# Side-chain swaps in a minibinder against a carboxymuconolactone decarboxylase family protein

The target is a carboxymuconolactone decarboxylase family protein from Streptomycetaceae.

Target sequence: MSTPSDPATPDAATELPSADSRDTPGTRDTPGTRDTPGTRDIRGVHGASDAHDAAETRQDRLQRGMGMLDRVVGEGGRQVIDSLADISPDLGHHIVAWAFGDIYTRPQLALRDRQLVTLGMLTALGGCEPQLDVHINAALNVGLSAEEIVEALLHSAVYCGMPKALNATAVAKKVFAEHGLLARPEKPGDAAHGVPEQRLPGEGVPRQAGPG

Starting minibinder: GKEEYVKYLFDETKELIKEQGIDADEKQAKVKFNAYIYPKLKKAGYKISEEEKEELREAFVEYLQ

Structure prediction before any mutation:
Amino acid sequence: MSTPSDPATPDAATELPSADSRDTPGTRDTPGTRDTPGTRDIRGVHGASDAHDAAETRQDRLQRGMGMLDRVVGEGGRQVIDSLADISPDLGHHIVAWAFGDIYTRPQLALRDRQLVTLGMLTALGGCEPQLDVHINAALNVGLSAEEIVEALLHSAVYCGMPKALNATAVAKKVFAEHGLLARPEKPGDAAHGVPEQRLPGEGVPRQAGPG
Amino acid sequence: GKEEYVKYLFDETKELIKEQGIDADEKQAKVKFNAYIYPKLKKAGYKISEEEKEELREAFVEYLQ
Repeated sequence: MSTPSDPATPDAATELPSADSRDTPGTRDTPGTRDTPGTRDIRGVHGASDAHDAAETRQDRLQRGMGMLDRVVGEGGRQVIDSLADISPDLGHHIVAWAFGDIYTRPQLALRDRQLVTLGMLTALGGCEPQLDVHINAALNVGLSAEEIVEALLHSAVYCGMPKALNATAVAKKVFAEHGLLARPEKPGDAAHGVPEQRLPGEGVPRQAGPG
Repeated sequence: GKEEYVKYLFDETKELIKEQGIDADEKQAKVKFNAYIYPKLKKAGYKISEEEKEELREAFVEYLQ
């Protein structure tokens, strides 16, 4: 929902309750009791199910966003926000309150899945190496393995091309080194082990037998 | 002191790991140390050499075991 210029014909909010009910616990119930009708709350995390959204303050959204920033990014996230205080505190506020407070808190995607989407987008944009540094760290912090992160960057090359994938991989290498996560290089026929064997479907070799 | 703050950060970060529901293997312990413990020590003004950083990181790995 980043653009206020939605496609010209948004239908009424009552049109698609099924999308909200997919993973929502208590799918037919709404959190509100005497609030707005018991619809599947499309505004989810911010309490579209709560008439109390009107009571939520700028400070409440900020506090929620700081908590999520800490959970996803860790202390480095606070340092980024603090670094904006002397030039653009409003940019810092919007990052925290909107991106982390409003969007990241939504239940429809798990945090690890959000980081995979984020890495793909930042890789495709190019020129976002500082943000890739932050978000590769965040991906590790929410439980993605170094292997899963490398795989996501490799996958991104299919759609954004080799130079952008190489740039993102260089950032990942630096971040992994800082965490002590780089394996020693594989050397025997070094191109072979992770890629070609999974391309032979129908052989008796299990797809997931890769050495890792 | 520093040692007491380190212990506090170890305890606090262990609780964060539990809240996340993430397996606290050696790799994740190192990730969490870099995400929460080391930067908080620096923010508090402690001077930590690279050697001490590695020692503390390994100590945190052991602490979570």

Every structure and binding outcome described here comes from computational prediction, not from measurement.

## Helix 2 and the end of helix 1

Trial 1 swaps K to N at position 43 in binder helix 2, where the lysine forms a salt bridge with target E75. Introduce this swap and the prediction shows essentially no shift in binding. N43 hydrogen-bonds to target E75 and Q79, which plausibly makes up for the lost charge pair. The starting design remains the baseline.

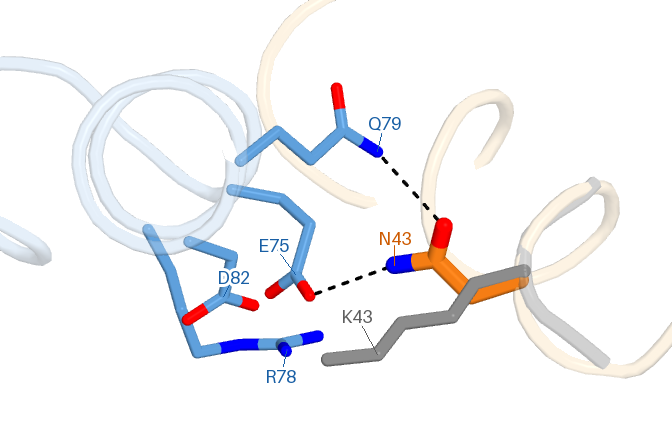
K to N at position 43 near target E75 and Q79, with the old side chain gray, the new one orange and target residues blue. In every panel, a dashed line is a polar contact in that particular model; the text follows the consensus of the predictions, so the two can differ.

Trial 2 swaps Q to K at position 28 in helix 2, where the glutamine hydrogen-bonds to the backbone of target L140. For this variant, the predicted strength of binding shrinks sharply. No reliable bound arrangement emerges, so its contacts are unknown. A longer, charged side chain may be a poor substitute for the neutral amide, and Q28 stays.

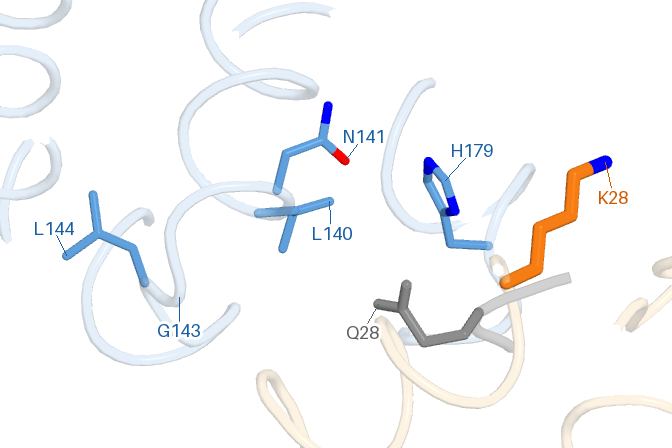
Q to K at position 28, with target L140, N141 and G143.

Trial 3 swaps E to I at position 19 in helix 1, where the glutamate only grazes target R71. Predicted binding after the swap is about unchanged. The isoleucine is just as marginal a neighbor of R71, so there is probably little to gain or lose. The baseline keeps E19.

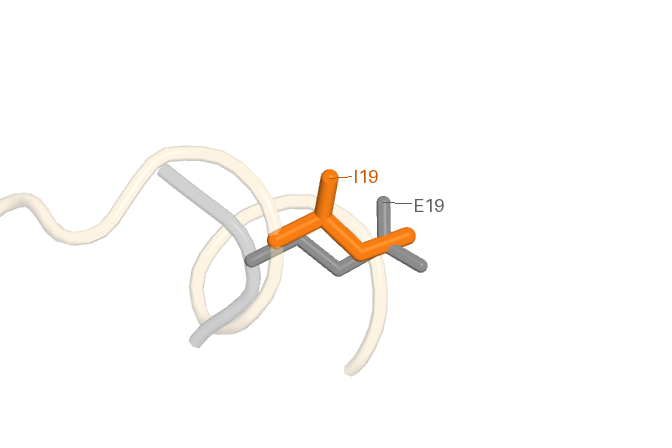
E to I at position 19, with no target residue near enough to draw.

Trial 4 swaps K to I at position 32 in helix 2. The lysine lies against target N141 and hydrogen-bonds to both its backbone and its side chain. Once the swap is made, the modelled interaction is severely undermined. The variant cannot be placed on the target with confidence, likely because isoleucine has no polar group to offer N141. K32 stays.

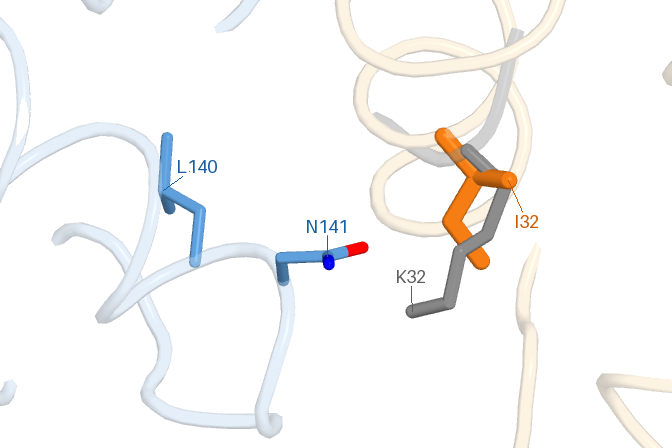
K to I at position 32 beside target L140 and N141, with the variant overlaid on the earlier pose.

Trial 5 swaps Y to F at position 36 in helix 2. The tyrosine rests against target D70, G74 and N141, and hydrogen-bonds to N141 and the backbone of D70 and R71. Introduce phenylalanine and the result is a steep decline in predicted binding. The complex has no dependable geometry. Since only a hydroxyl is removed, its hydrogen bonds appear central, and Y36 stays.

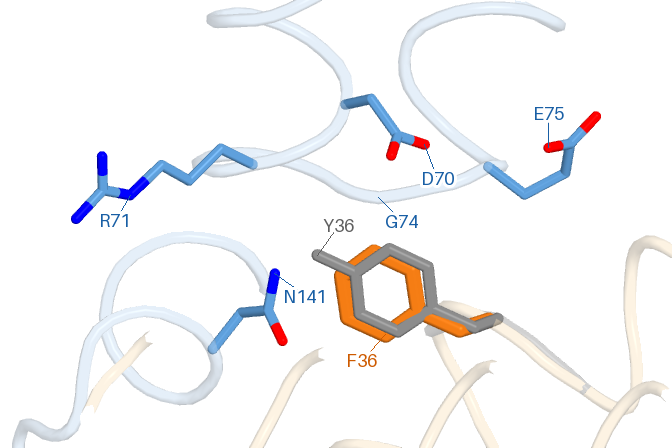
Y to F at position 36 near target D70, R71 and N141, with the variant overlaid on the earlier pose.

Trial 6 swaps A to M at position 35 in helix 2, where the alanine's backbone hydrogen-bonds to that of target E75. For this variant, the computed strength of binding grows. M35 keeps the backbone bond and reaches target V73, N137 and N141, apparently filling space that alanine leaves empty. Although binder R57 loses its hydrogen bond to the target E178 backbone, this design becomes the baseline.

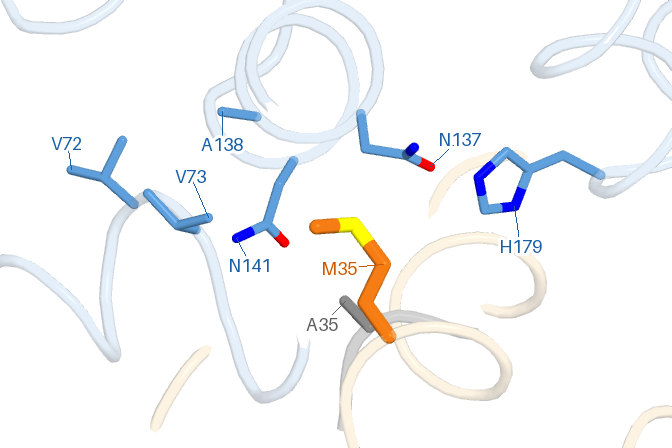
A to M at position 35, with target V73, N137 and N141.

Trial 7 swaps M to N at position 35, replacing the side chain that touches target V73, N137 and N141. Predicted binding after the swap is roughly level with the baseline. N35 hydrogen-bonds to N137 and N141 and sits against the latter, while binder K32 and Y36 give up some contact with the target. The site seems to accept polar bonding in place of nonpolar contact. M35 is retained.

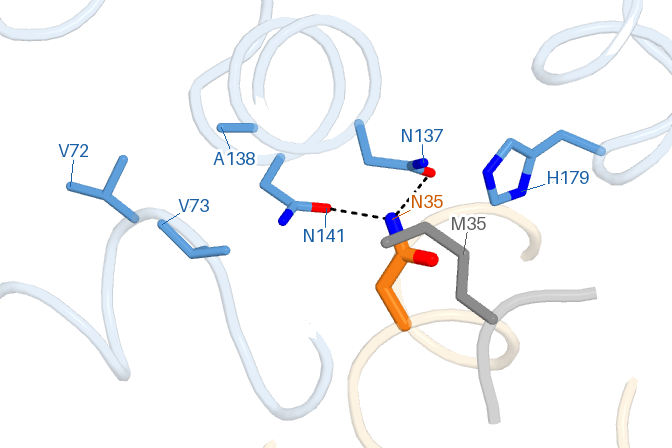
M to N at position 35, with target V73, N137 and N141.

## Helix 1 and the adjoining loop

Trial 8 swaps E to P at position 19, where in the current baseline the glutamate forms a salt bridge with target R71. Once the swap is made, the predicted interaction is strengthened. P19 has no lasting contact with the target. Binder R57 regains its bond to the target E178 backbone, but binder Q20 loses backbone partners at target R71 and N141, and binder K32 eases off N141 and lies near the like-charged R71.

These contacts do not explain the gain. Isoleucine made little difference here, so proline's restriction of the backbone near the helix end may matter more than removal of the charge. P19 joins the baseline.

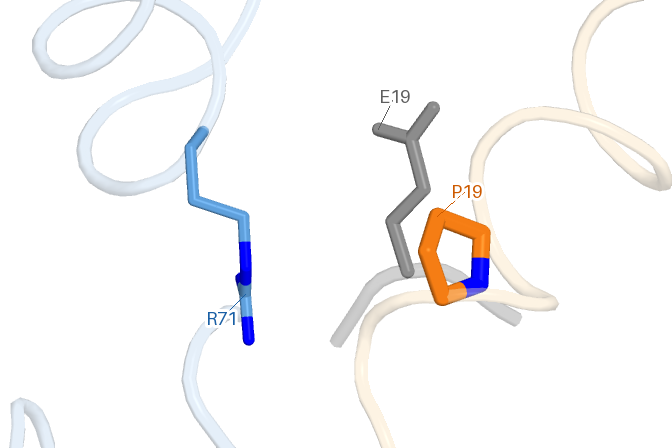
E to P at position 19, with target R71.

Trial 9 swaps I to G at position 22, in the loop after helix 1, where the isoleucine nestles against target V142 and G143. Introduce glycine and predicted binding falls a long way. G22 makes no persistent contact, and binder Q28 loses its bond to the target L140 backbone. Removing the nonpolar side chain probably releases this edge of the interface and loosens the loop. I22 stays.

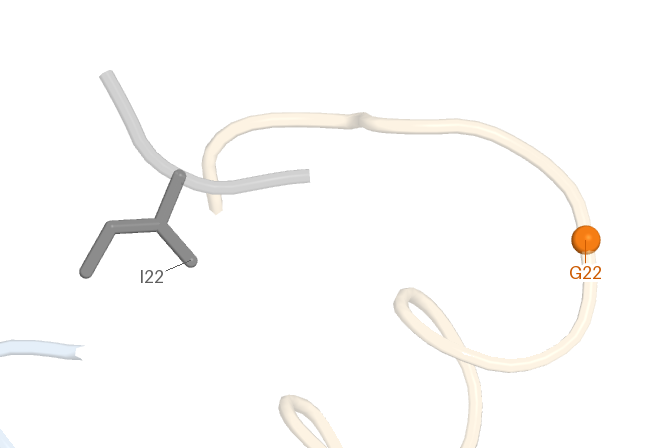
I to G at position 22, with the old binder overlaid on the new pose and no target residue near enough to draw.

## The faces of helices 2 and 3

Trial 10 swaps R to Y at position 57 in helix 3, where the arginine hydrogen-bonds to the backbone of target E178. For this variant, the expected strength of binding shrinks greatly. Y57 does not engage the target, and binder I22 leaves target V142 and G143, although binder K30 and N34 gain contacts with target H179. Trial 6 lost the same E178 bond and still improved, so the cause may instead be a rigid ring disturbing how the binder sits. R57 stays.

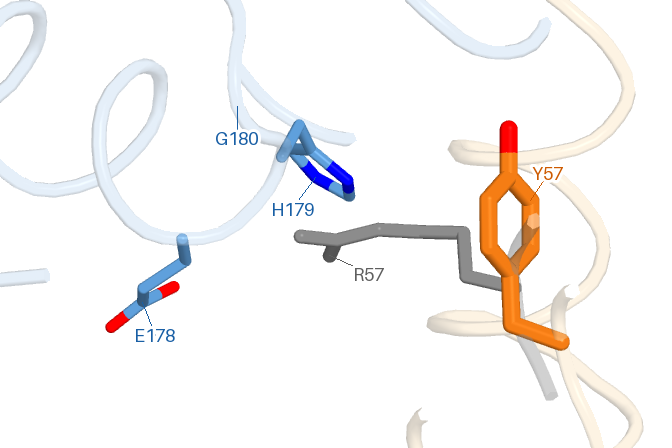
R to Y at position 57, with target E178, H179 and G180.

Trial 11 swaps Y to H at position 36, the tyrosine that links target D70, R71, G74 and N141. Predicted binding after the swap is much reduced. H36 hydrogen-bonds to N141 but loses the rest, probably because it is too short to reach the D70 and R71 backbone. Together with trial 5, this suggests that the site needs a hydrogen-bonding group at tyrosine's full length. Y36 stays.

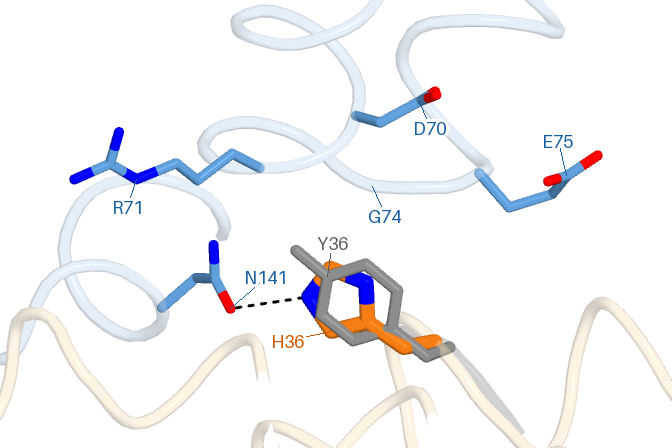
Y to H at position 36, with target D70, R71, G74 and N141.

Trial 12 swaps N to H at position 34 in helix 2, where the asparagine hydrogen-bonds to the target E178 backbone and touches target H179. Once the swap is made, the modelled interaction is strengthened. H34 preserves the bond and lays its ring against both E178 and H179, and this broader contact is a likely source of the gain. In helix 3, K53 takes over from R57 in bonding to the E178 backbone, R57 settles against H179, and E54 pairs with target R184. H34 joins the baseline.

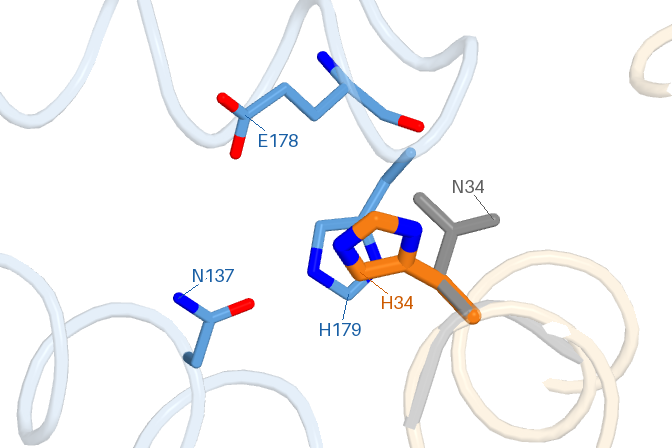
N to H at position 34 near target E178 and H179, with the old binder overlaid on the new pose.

## The loop and the ends of the interface

Trial 13 swaps I to E at position 22, the loop residue covering target V142 and G143. Introduce glutamate and predicted binding declines. E22 fails to hold on to the target, the binder shifts, and the bond from binder Q28 to the target L140 backbone disappears. A carboxylate probably prefers water to this nonpolar patch. I22 stays.

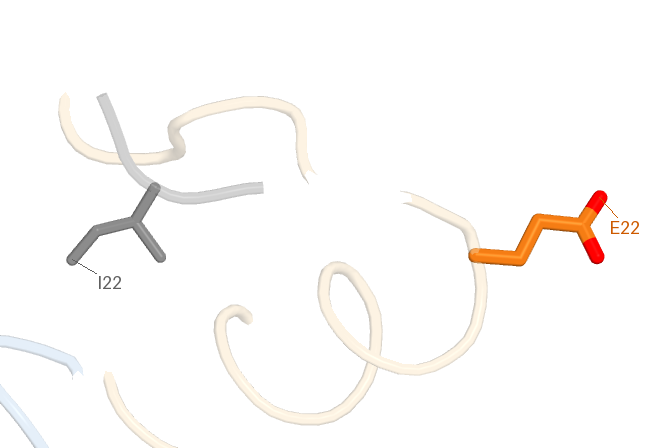
I to E at position 22, with the old binder overlaid on the new pose and no target residue near enough to draw.

Trial 14 swaps E to Q at position 62 in helix 3, where the glutamate has no consistent partner on the target. For this variant, the predicted strength of binding holds about steady. Q62 likewise finds no partner, which suggests that the charge here matters little. The salt bridge from binder E54 to target R184 lapses without evident cost. The baseline keeps E62.

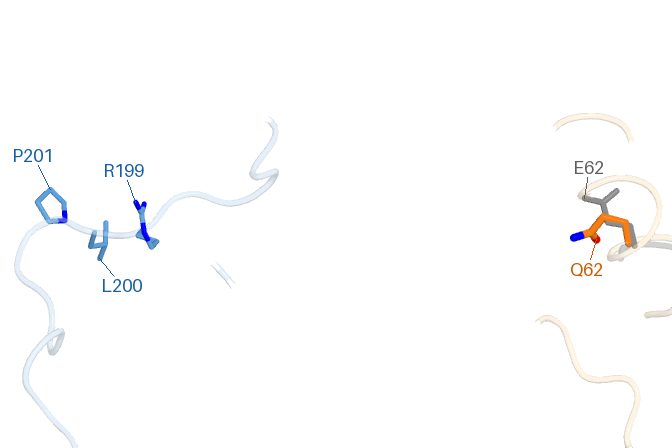
E to Q at position 62, with target R199, L200 and P201.

Trial 15 swaps K to V at position 40 in helix 2, where the lysine leans on target E75. Computed binding after the swap is much the same. V40 also touches E75, so this contact seems to rely on side-chain carbons more than on charge. Binder E54 again parts from target R184. K40 is retained.

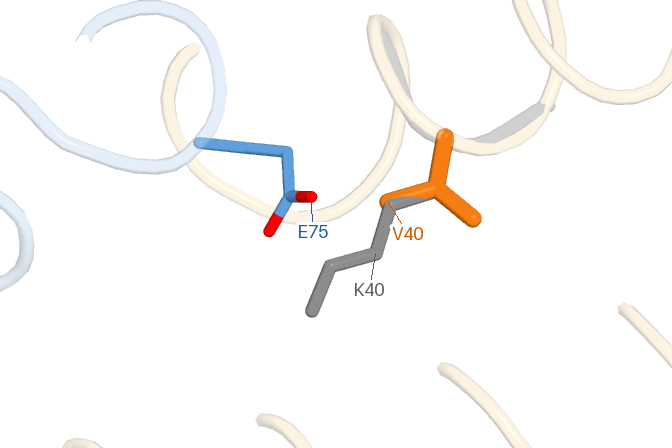
K to V at position 40 beside target E75, with the old binder overlaid on the new pose.

Trial 16 swaps I to L at position 22, again altering the residue against target V142 and G143. Once the swap is made, the predicted interaction is preserved at about the baseline level. L22 covers the same residues, while binder R57 regains its bond to target E178 and binder E54 loses its salt bridge. Set beside glycine and glutamate, leucine suggests that nonpolar bulk matters more than exact branching. I22 is retained.

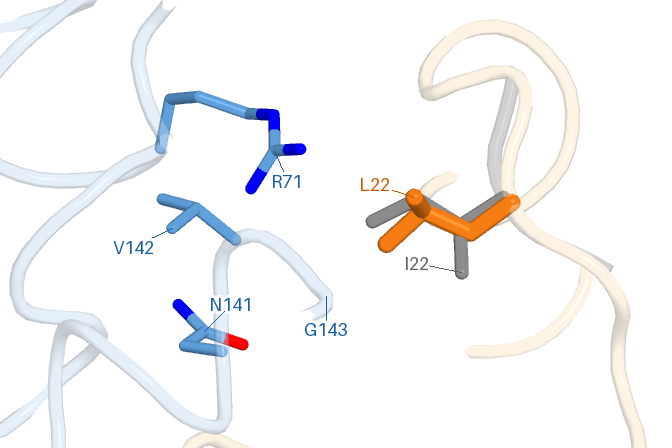
I to L at position 22, with target V142 and G143.

Trial 17 swaps E to Q at position 54 in helix 3, where the glutamate forms the salt bridge with target R184. Introduce glutamine and there is no appreciable shift in predicted binding. Q54 makes no sustained contact, so the bridge appears dispensable, in line with its loss in the preceding trials. The baseline keeps E54.

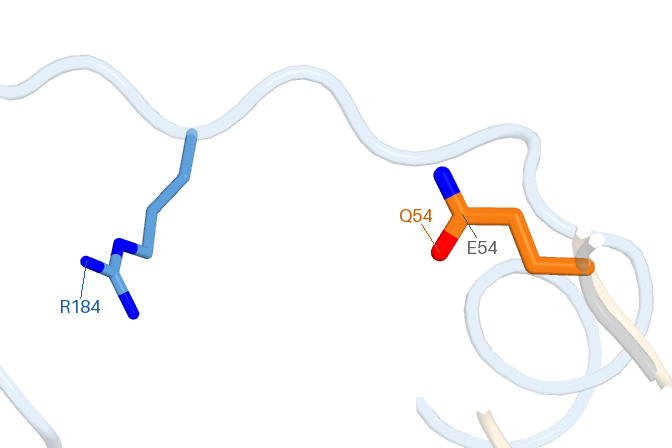
E to Q at position 54, with target R184.

## What the predictions favor

The best design is the one from trial 12, carrying A to M at position 35, E to P at position 19 and N to H at position 34. It is predicted to bind far better than the starting design, and its interface is modelled with confidence.

Final sequence: GKEEYVKYLFDETKELIKPQGIDADEKQAKVKFHMYIYPKLKKAGYKISEEEKEELREAFVEYLQ

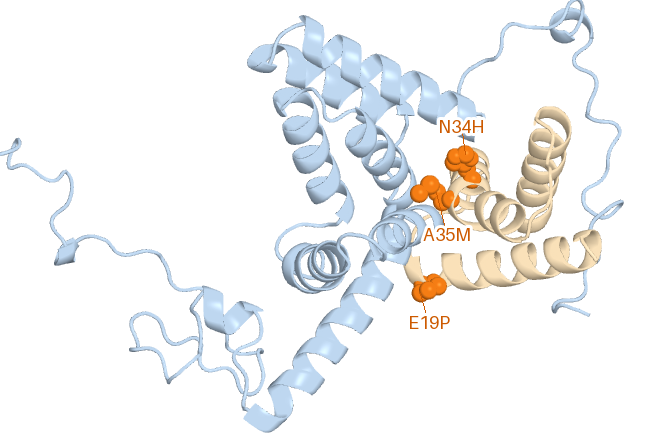
The final complex, with the target pale blue, the binder pale orange and side chains that differ from the start as orange spheres.

The predictions favor an interface carried by binder helix 2, with polar groups that reach the target's backbone: Q28 to L140, K32 to N141, and Y36 to D70 and R71. Position 35 benefits from a side chain that extends to target N137 and N141, whether methionine or asparagine, and position 34 from a histidine against target E178 and H179. Loop position 22 needs a bulky aliphatic residue such as isoleucine or leucine over target V142 and G143. Proline at 19 and arginine at 57 are also favored, for less certain reasons.

Binder positions 40, 43, 54 and 62 each tolerate the uncharged replacement tried, so their charges seem to add little. The changes to avoid, by these predictions, are lysine at 28, isoleucine at 32, tyrosine at 57, removing or charging the side chain at 22, and giving up either the hydroxyl or the reach of Y36.